Changing a nanobody against cleavage and polyadenylation specificity factor subunit 5

The target was cleavage and polyadenylation specificity factor subunit 5, a eukaryotic protein involved in processing the 3′ ends of messenger RNAs. Nothing was measured in a lab: structures and outcomes alike were computed.

Target sequence: MAAQQHQPIAMVHHQLSAVVSVQRTINLYNLEKYTFGKKEAQMEKDTSVAARLLRMKDMYEREGMRRTVDAVLLVHQHNHPHVLLLQIGNTFFKLPGGRLKPGENEVDGLKRKLTKKLAPNYSNYQLDWEVGELLCQWWRPNFETLQYPYIPPHITRPKECKKIFLVQLPERCVFAVPKNLKLLAVPIFDLYDNASQYGPIISSLPQTLGRFNFTYL

Starting nanobody, numbered sequentially along the chain: QVQLVESGGGLVQAGGSLRLSCAASGRTFSIKIMGWFRQAPGKEREFVAAIDRRFGYTYYADSVKGRFTISRDNAKNTVYLQMNSLKPEDTAVYYCAASSPSGVMIDDSDVYDYWGQGTQVTVSS

Predicted complex (target, then binder):
């Protein structure tokens, strides 16, 4: 019994040991430990996907490839991991983050965008964002909606690169949510196989996050 | 869309009990949170209680903890608010509310997409 299971378990243990050697333990704190307030609306520059793509094309002519950085912020409710998402209107979801300035460092830029989007306006309240691992990269090969989690071999001039980082939250902090947006805590299992609701990038997060071991605090 | 219908309000003596019901109809499968707000005359609408539809976890305003219990019957798409040890300050119109997304600010009325018409609860001294 044990010896026979050890042979299949030993092969699985070898592969699990390789997977475990890259796994990280992430502390997740209960959502109730965080405070959420409101702040002035932050309107989107573009009213449609088509308008965004046209503006992206104009900016590409001047600045080249758009670099975007987004954060995965994790909390838990009842020992279930949740991702914090922003909702625009009633149907459009996004990760907190935004576009980097030309030449801007990715981590510095992500901290700047997170502060702009979610930090209270108090001058003496500073959220020191702990930017962790790069989780994934997505590329926009053309001025179109389609994005890929890799650069297709025939694409030499991608139009946008989006990098998504794990950003670890402290045990407690205060968020301020622009009043035209909703901040959501979505269980990661609700994202799985749900690109129709969340799009391909957000719905891919459960697979990407599967390499982490979570401690629920 | 989703429609919410409250019932169970009425007049009751202080110290008494009432059970409110809120039945949801329509495309209810998308509803993640259901809850109750109340509004006394001349006051702002205030959060009372909410329940996570999937996990059944409950949330209460401090003013009602220990006295009110929210529960659900997913088969009937109905939530209940059992109100015990009622006080005159509990007098208000009670509104049922529901939200499709799992908003983090469950005590903020702006998070809720659907609202009932309200049911009057009056607690006599």

The site centred on the target's K182 to P187 strand, with F36, K38, Q77, H78, H80, F189 and D190 around it. The binder's CDR3 lay along that strand, while CDR2 met the histidines and F189. Every change below was made in the binder, on the baseline, meaning the best design so far.

The first candidate was V111E, in CDR3, where the valine only grazed the target's K182. Following this change, the target was predicted to be bound better, and V111E entered the baseline. E111 rested against K182 and hydrogen bonded to it through its own backbone. The binder's P101 gained contact with the target's Q87, while S102 lost a backbone bond to the target's A185. An acid probably suited this lysine-bearing surface.

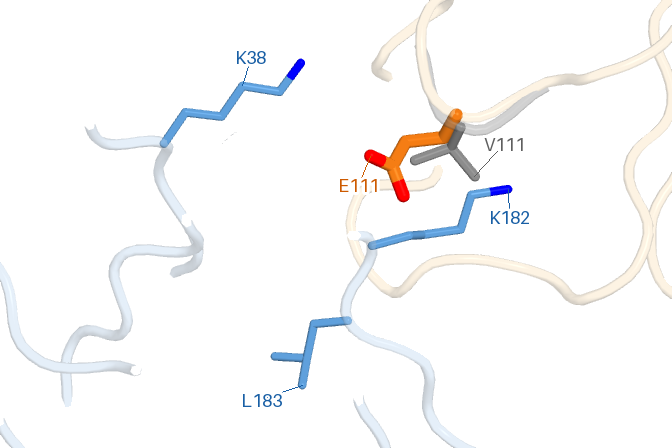
V111E near the target's K38, K182 and L183, with the old side chain gray, the new one orange and target residues blue. The close-ups each come from a single predicted structure, whose polar contacts are dashed; the text counts only contacts that most of the models share.

S99L/P101A/D108I altered three CDR3 residues. S99 had hydrogen bonded to the target's K182, P101 had touched Q87, F93 and L184, and D108 had formed a salt bridge with K38. This binder was expected to bind far less avidly than the baseline, and no reliable complex emerged. Replacing two polar partners of lysines with hydrocarbon was a plausible cause, though no single change could be blamed.

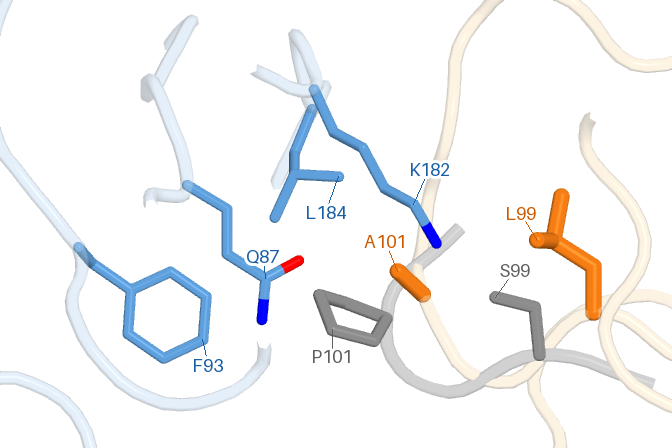
P101A and S99L beside the target's Q87, F93, K182 and L184.

Next came F55H/V104W. In CDR2, F55 had lain against the target's H80, P187 and F189. In CDR3, V104 had nestled among F36, L183, L184 and A185, its backbone bonded to that of L183. The computed effect on binding was strongly negative, leaving no trustworthy pose. Tryptophan may have been too large for the valine's niche, or histidine too polar for the phenylalanine's.

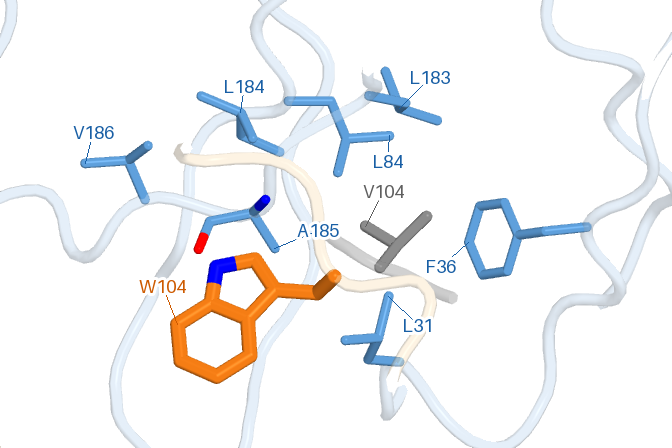
V104W laid onto the earlier design's pose, among target residues including L31, F36, L183 and L184.

V104I added just one carbon to the valine in that hydrophobic niche. The variant was predicted to be far less able to bind, and its placement on the target was uncertain. Since the chemistry hardly differed, the niche probably had little room to spare.

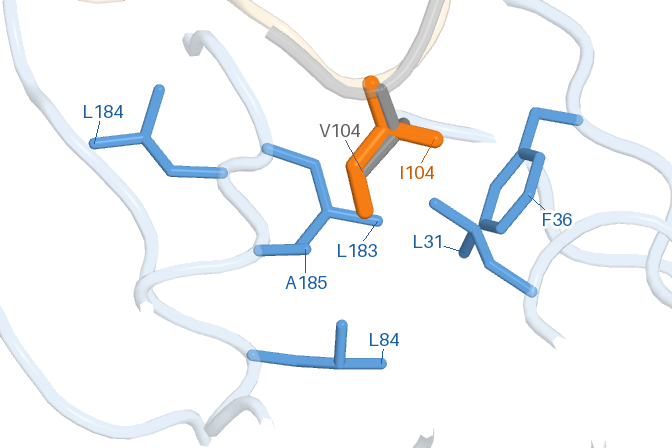
V104I with the target's L31, F36, L84 and L183 to A185.

Y57W/P101A spanned two loops. Y57, in CDR2, had touched the target's Q77 and H78 and hydrogen bonded to the Q77 backbone, while P101 had contacted Q87, F93 and L184. Modelled binding went up, and both changes were kept. W57 gave up the hydrogen bond but extended its contacts to H80 and H82, whereas A101 retained only L184. The binder's S102 recovered its backbone bond to the target's A185, and E111 lost its bond to K182. The broader ring plausibly covered the histidines better, but this pair alone could not show that.

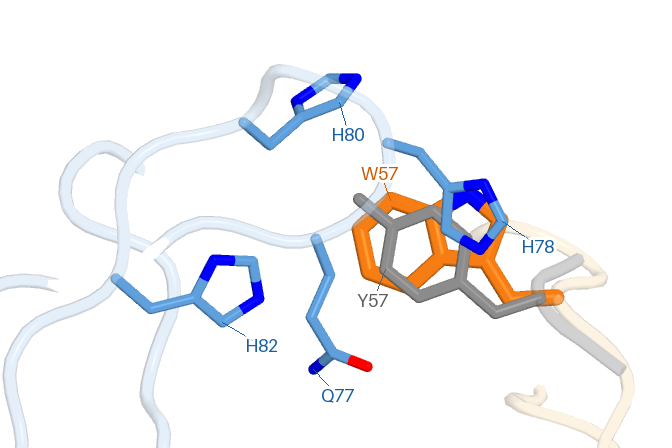
Y57W beside the target's Q77, H78, H80 and H82.

W57Y then put tyrosine back in place of the tryptophan spanning the target's Q77, H78, H80 and H82, leaving A101 as it was. Following this reversal, the target was expected to be bound worse, so W57 stayed. Tyrosine regained the bond to the Q77 backbone but lost H80 and H82. This isolated a benefit of tryptophan and suggested that covering the histidines outweighed that hydrogen bond.

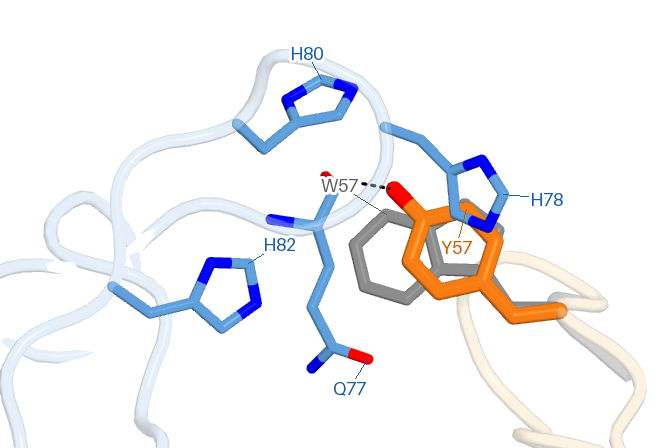
W57Y with the target's Q77, H78, H80 and H82.

W57N/G103L replaced the same tryptophan along with a CDR3 glycine that skimmed the target's L183 and L184. The resulting binder was predicted to bind less avidly than the baseline. N57 hydrogen bonded to Q77 and H78 but rested only on H78, and L103 made just marginal contact. Elsewhere, the binder's F55 reached the target's H82, S102 reached V186, and E111 took over D110's salt bridge to K38. Again, hydrogen bonds seemed a poor substitute for the large ring, although L103 may have contributed.

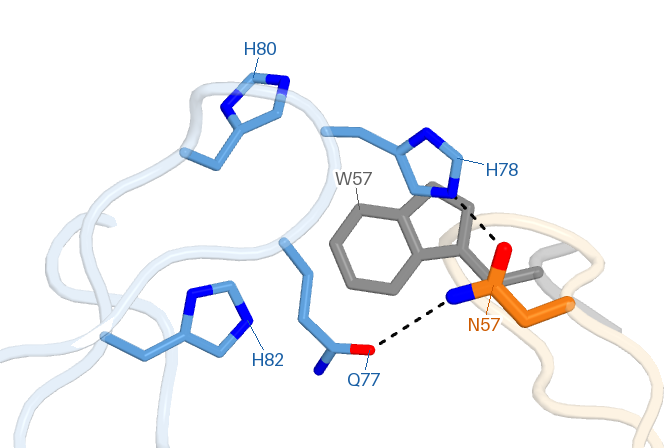
W57N facing the target's Q77, H78, H80 and H82.

In R54S/S102Y/G103I, the CDR2 arginine had touched the target's F189 and formed a salt bridge with D190. S102 had offered only its backbone bond to A185, and G103 had scarcely met the strand. The predicted effect on binding was positive, and all three changes joined the baseline. Y102 kept the backbone bond and lay across V186, P187 and D190, while S54 and I103 made only glancing contacts. E111 replaced D110 as a partner of the target's K38 and bonded to K182 again. The tyrosine's added surface was a likely explanation, but no change was tested alone.

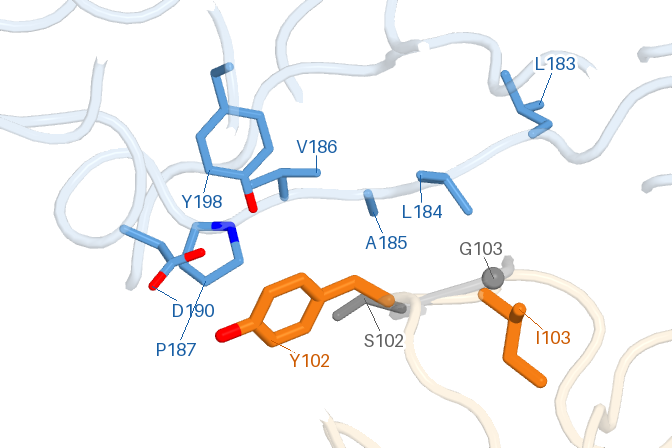
S102Y and G103I along the target's L183 to P187, with D190 and Y198.

D52Y/F55I/W57Y reworked CDR2. D52 had lacked a lasting contact, F55 had touched the target's H80, P187 and F189, and W57 had covered Q77 and the three histidines. The variant was predicted to be about as able to bind, and the baseline stood. Y52 hydrogen bonded to Q77, I55 kept only F189, and Y57 again traded H80 and H82 for the Q77 backbone. The binder's V104 also lost a contact with the target's L31. Y52 may have compensated, but the contacts did not fully explain the tie.

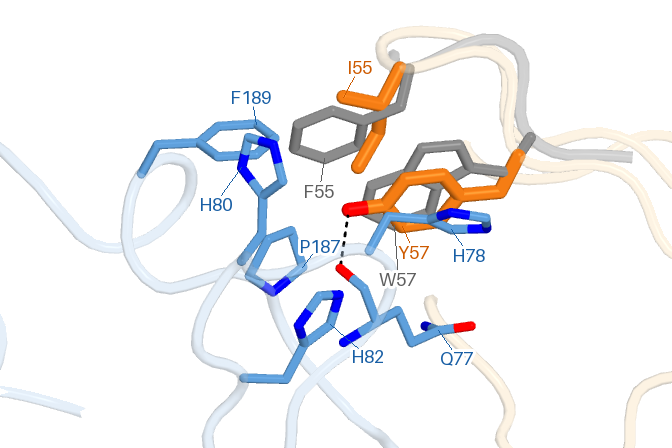
W57Y and F55I near the target's Q77, H78, H80, H82, P187 and F189.

Y102K/V104A/D113F changed the tyrosine lying over the target's V186, P187 and D190, the valine in the hydrophobic niche, and an aspartate paired with K182. Computed binding fell far below the baseline, with no dependable pose. Losing the ring, underfilling the niche and removing the salt bridge could each have mattered.

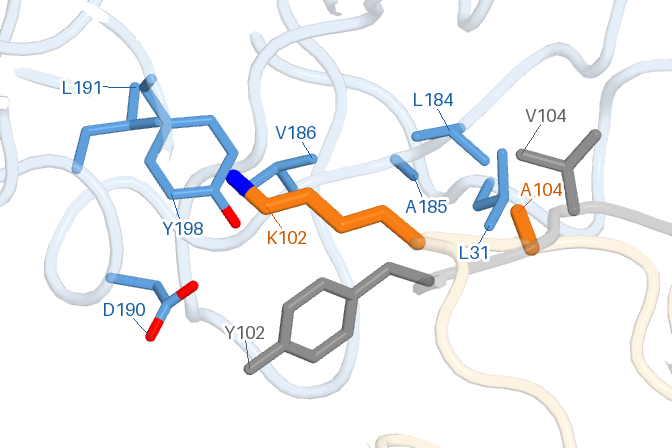
V104A and Y102K laid onto the earlier design's pose, near target residues including L31, L184, V186 and D190.

Y102I/E111Q/D113N replaced that tyrosine and two acids. E111 had engaged the target's K38 and K182, and D113 had paired with K182. Following these changes, the target was predicted to be bound far worse. I102 kept the backbone bond and touched A185 and P187, but lost V186 and D190. Q111 merely leaned on K182, N113 brushed N90 and K182, and the binder's M105 left the target's G37. The amides resembled the acids in shape but formed neither salt bridge, suggesting that charge mattered, though the lost ring might have too.

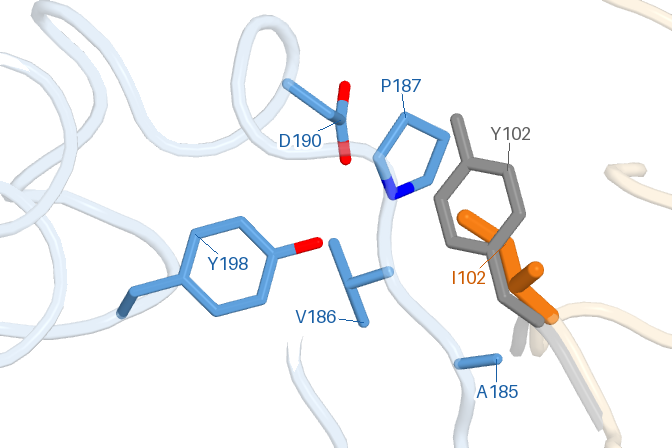
Y102I beside the target's A185, V186, P187, D190 and Y198.

Y59W/Y102W enlarged two tyrosines: Y59 in CDR2, which had hydrogen bonded to the target's Q77, and Y102, which had covered V186, P187 and D190. This binder was expected to bind about as avidly as the baseline and was not adopted. W59 hardly reached Q77, while W102 kept A185, V186 and P187 and hydrogen bonded to D190. Either ring seemed acceptable at 102, although a gain there could have masked a loss at 59.

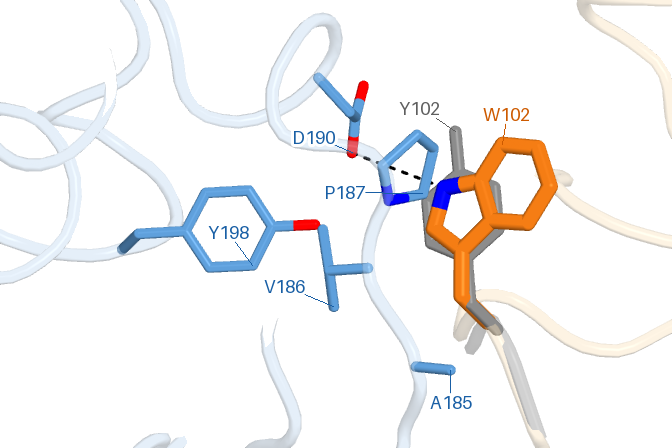
Y102W with the target's A185, V186, P187, D190 and Y198.

S30I altered a CDR1 serine with no persistent target contact. Its modelled effect on binding was neutral, and it was not kept. Isoleucine made no lasting contact either, probably because the position lay outside the interface.

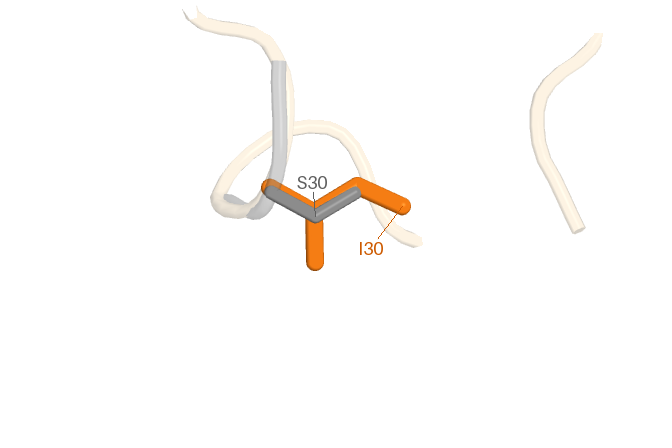
S30I, with no target residue close enough to be drawn.

D107R reversed the charge of a CDR3 residue that had no stable partner on the target. The variant was predicted to be about as able to bind, so D107 remained. Arginine found no partner either, suggesting that CDR3 charge counted mainly where it met the target.

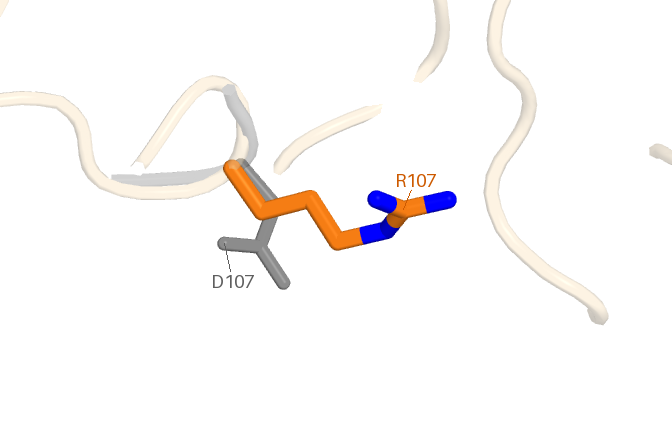
D107R, with no target residue near enough to appear.

The best design carried R54S/Y57W/P101A/S102Y/G103I/V111E. It was predicted to bind far better than the starting nanobody, with a confidently modelled interface.

Final sequence: QVQLVESGGGLVQAGGSLRLSCAASGRTFSIKIMGWFRQAPGKEREFVAAIDRSFGWTYYADSVKGRFTISRDNAKNTVYLQMNSLKPEDTAVYYCAASSAYIVMIDDSDEYDYWGQGTQVTVSS

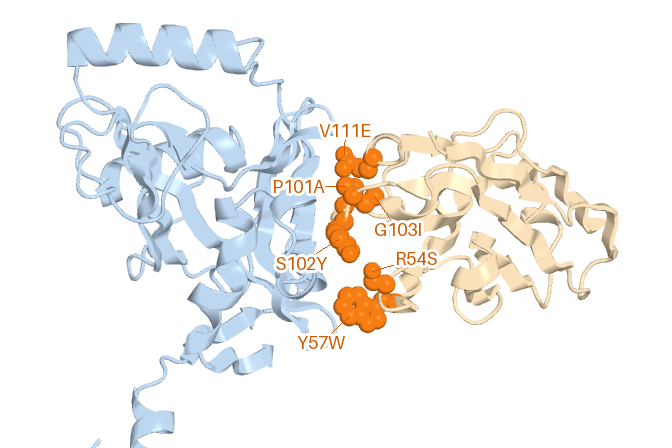
The whole final complex, with the target pale blue, the binder pale orange and side chains that differ from the start as orange spheres.

For this target, the predictions favored a CDR3 whose backbone at 102 and 104 paired with the target's A185 and L183. They favored valine at 104, set against L31 and F36, with M105 alongside on F36 to K38 and V177. The best designs had an aromatic ring at 102 over V186 and P187, and acids at 108, 111 and 113 facing K38 and K182. In CDR2, tryptophan at 57 was preferred over the histidines, supported by F55 on P187 and F189 and by Y59 at Q77, though another CDR2 combination did about as well.

The predictions argued against resizing V104, shrinking W57 without compensation, and removing the acids that met the lysines, although those acids were only removed alongside other changes. The changes tried at 30 and 107, which made no steady contact with the target, offered no predicted gain.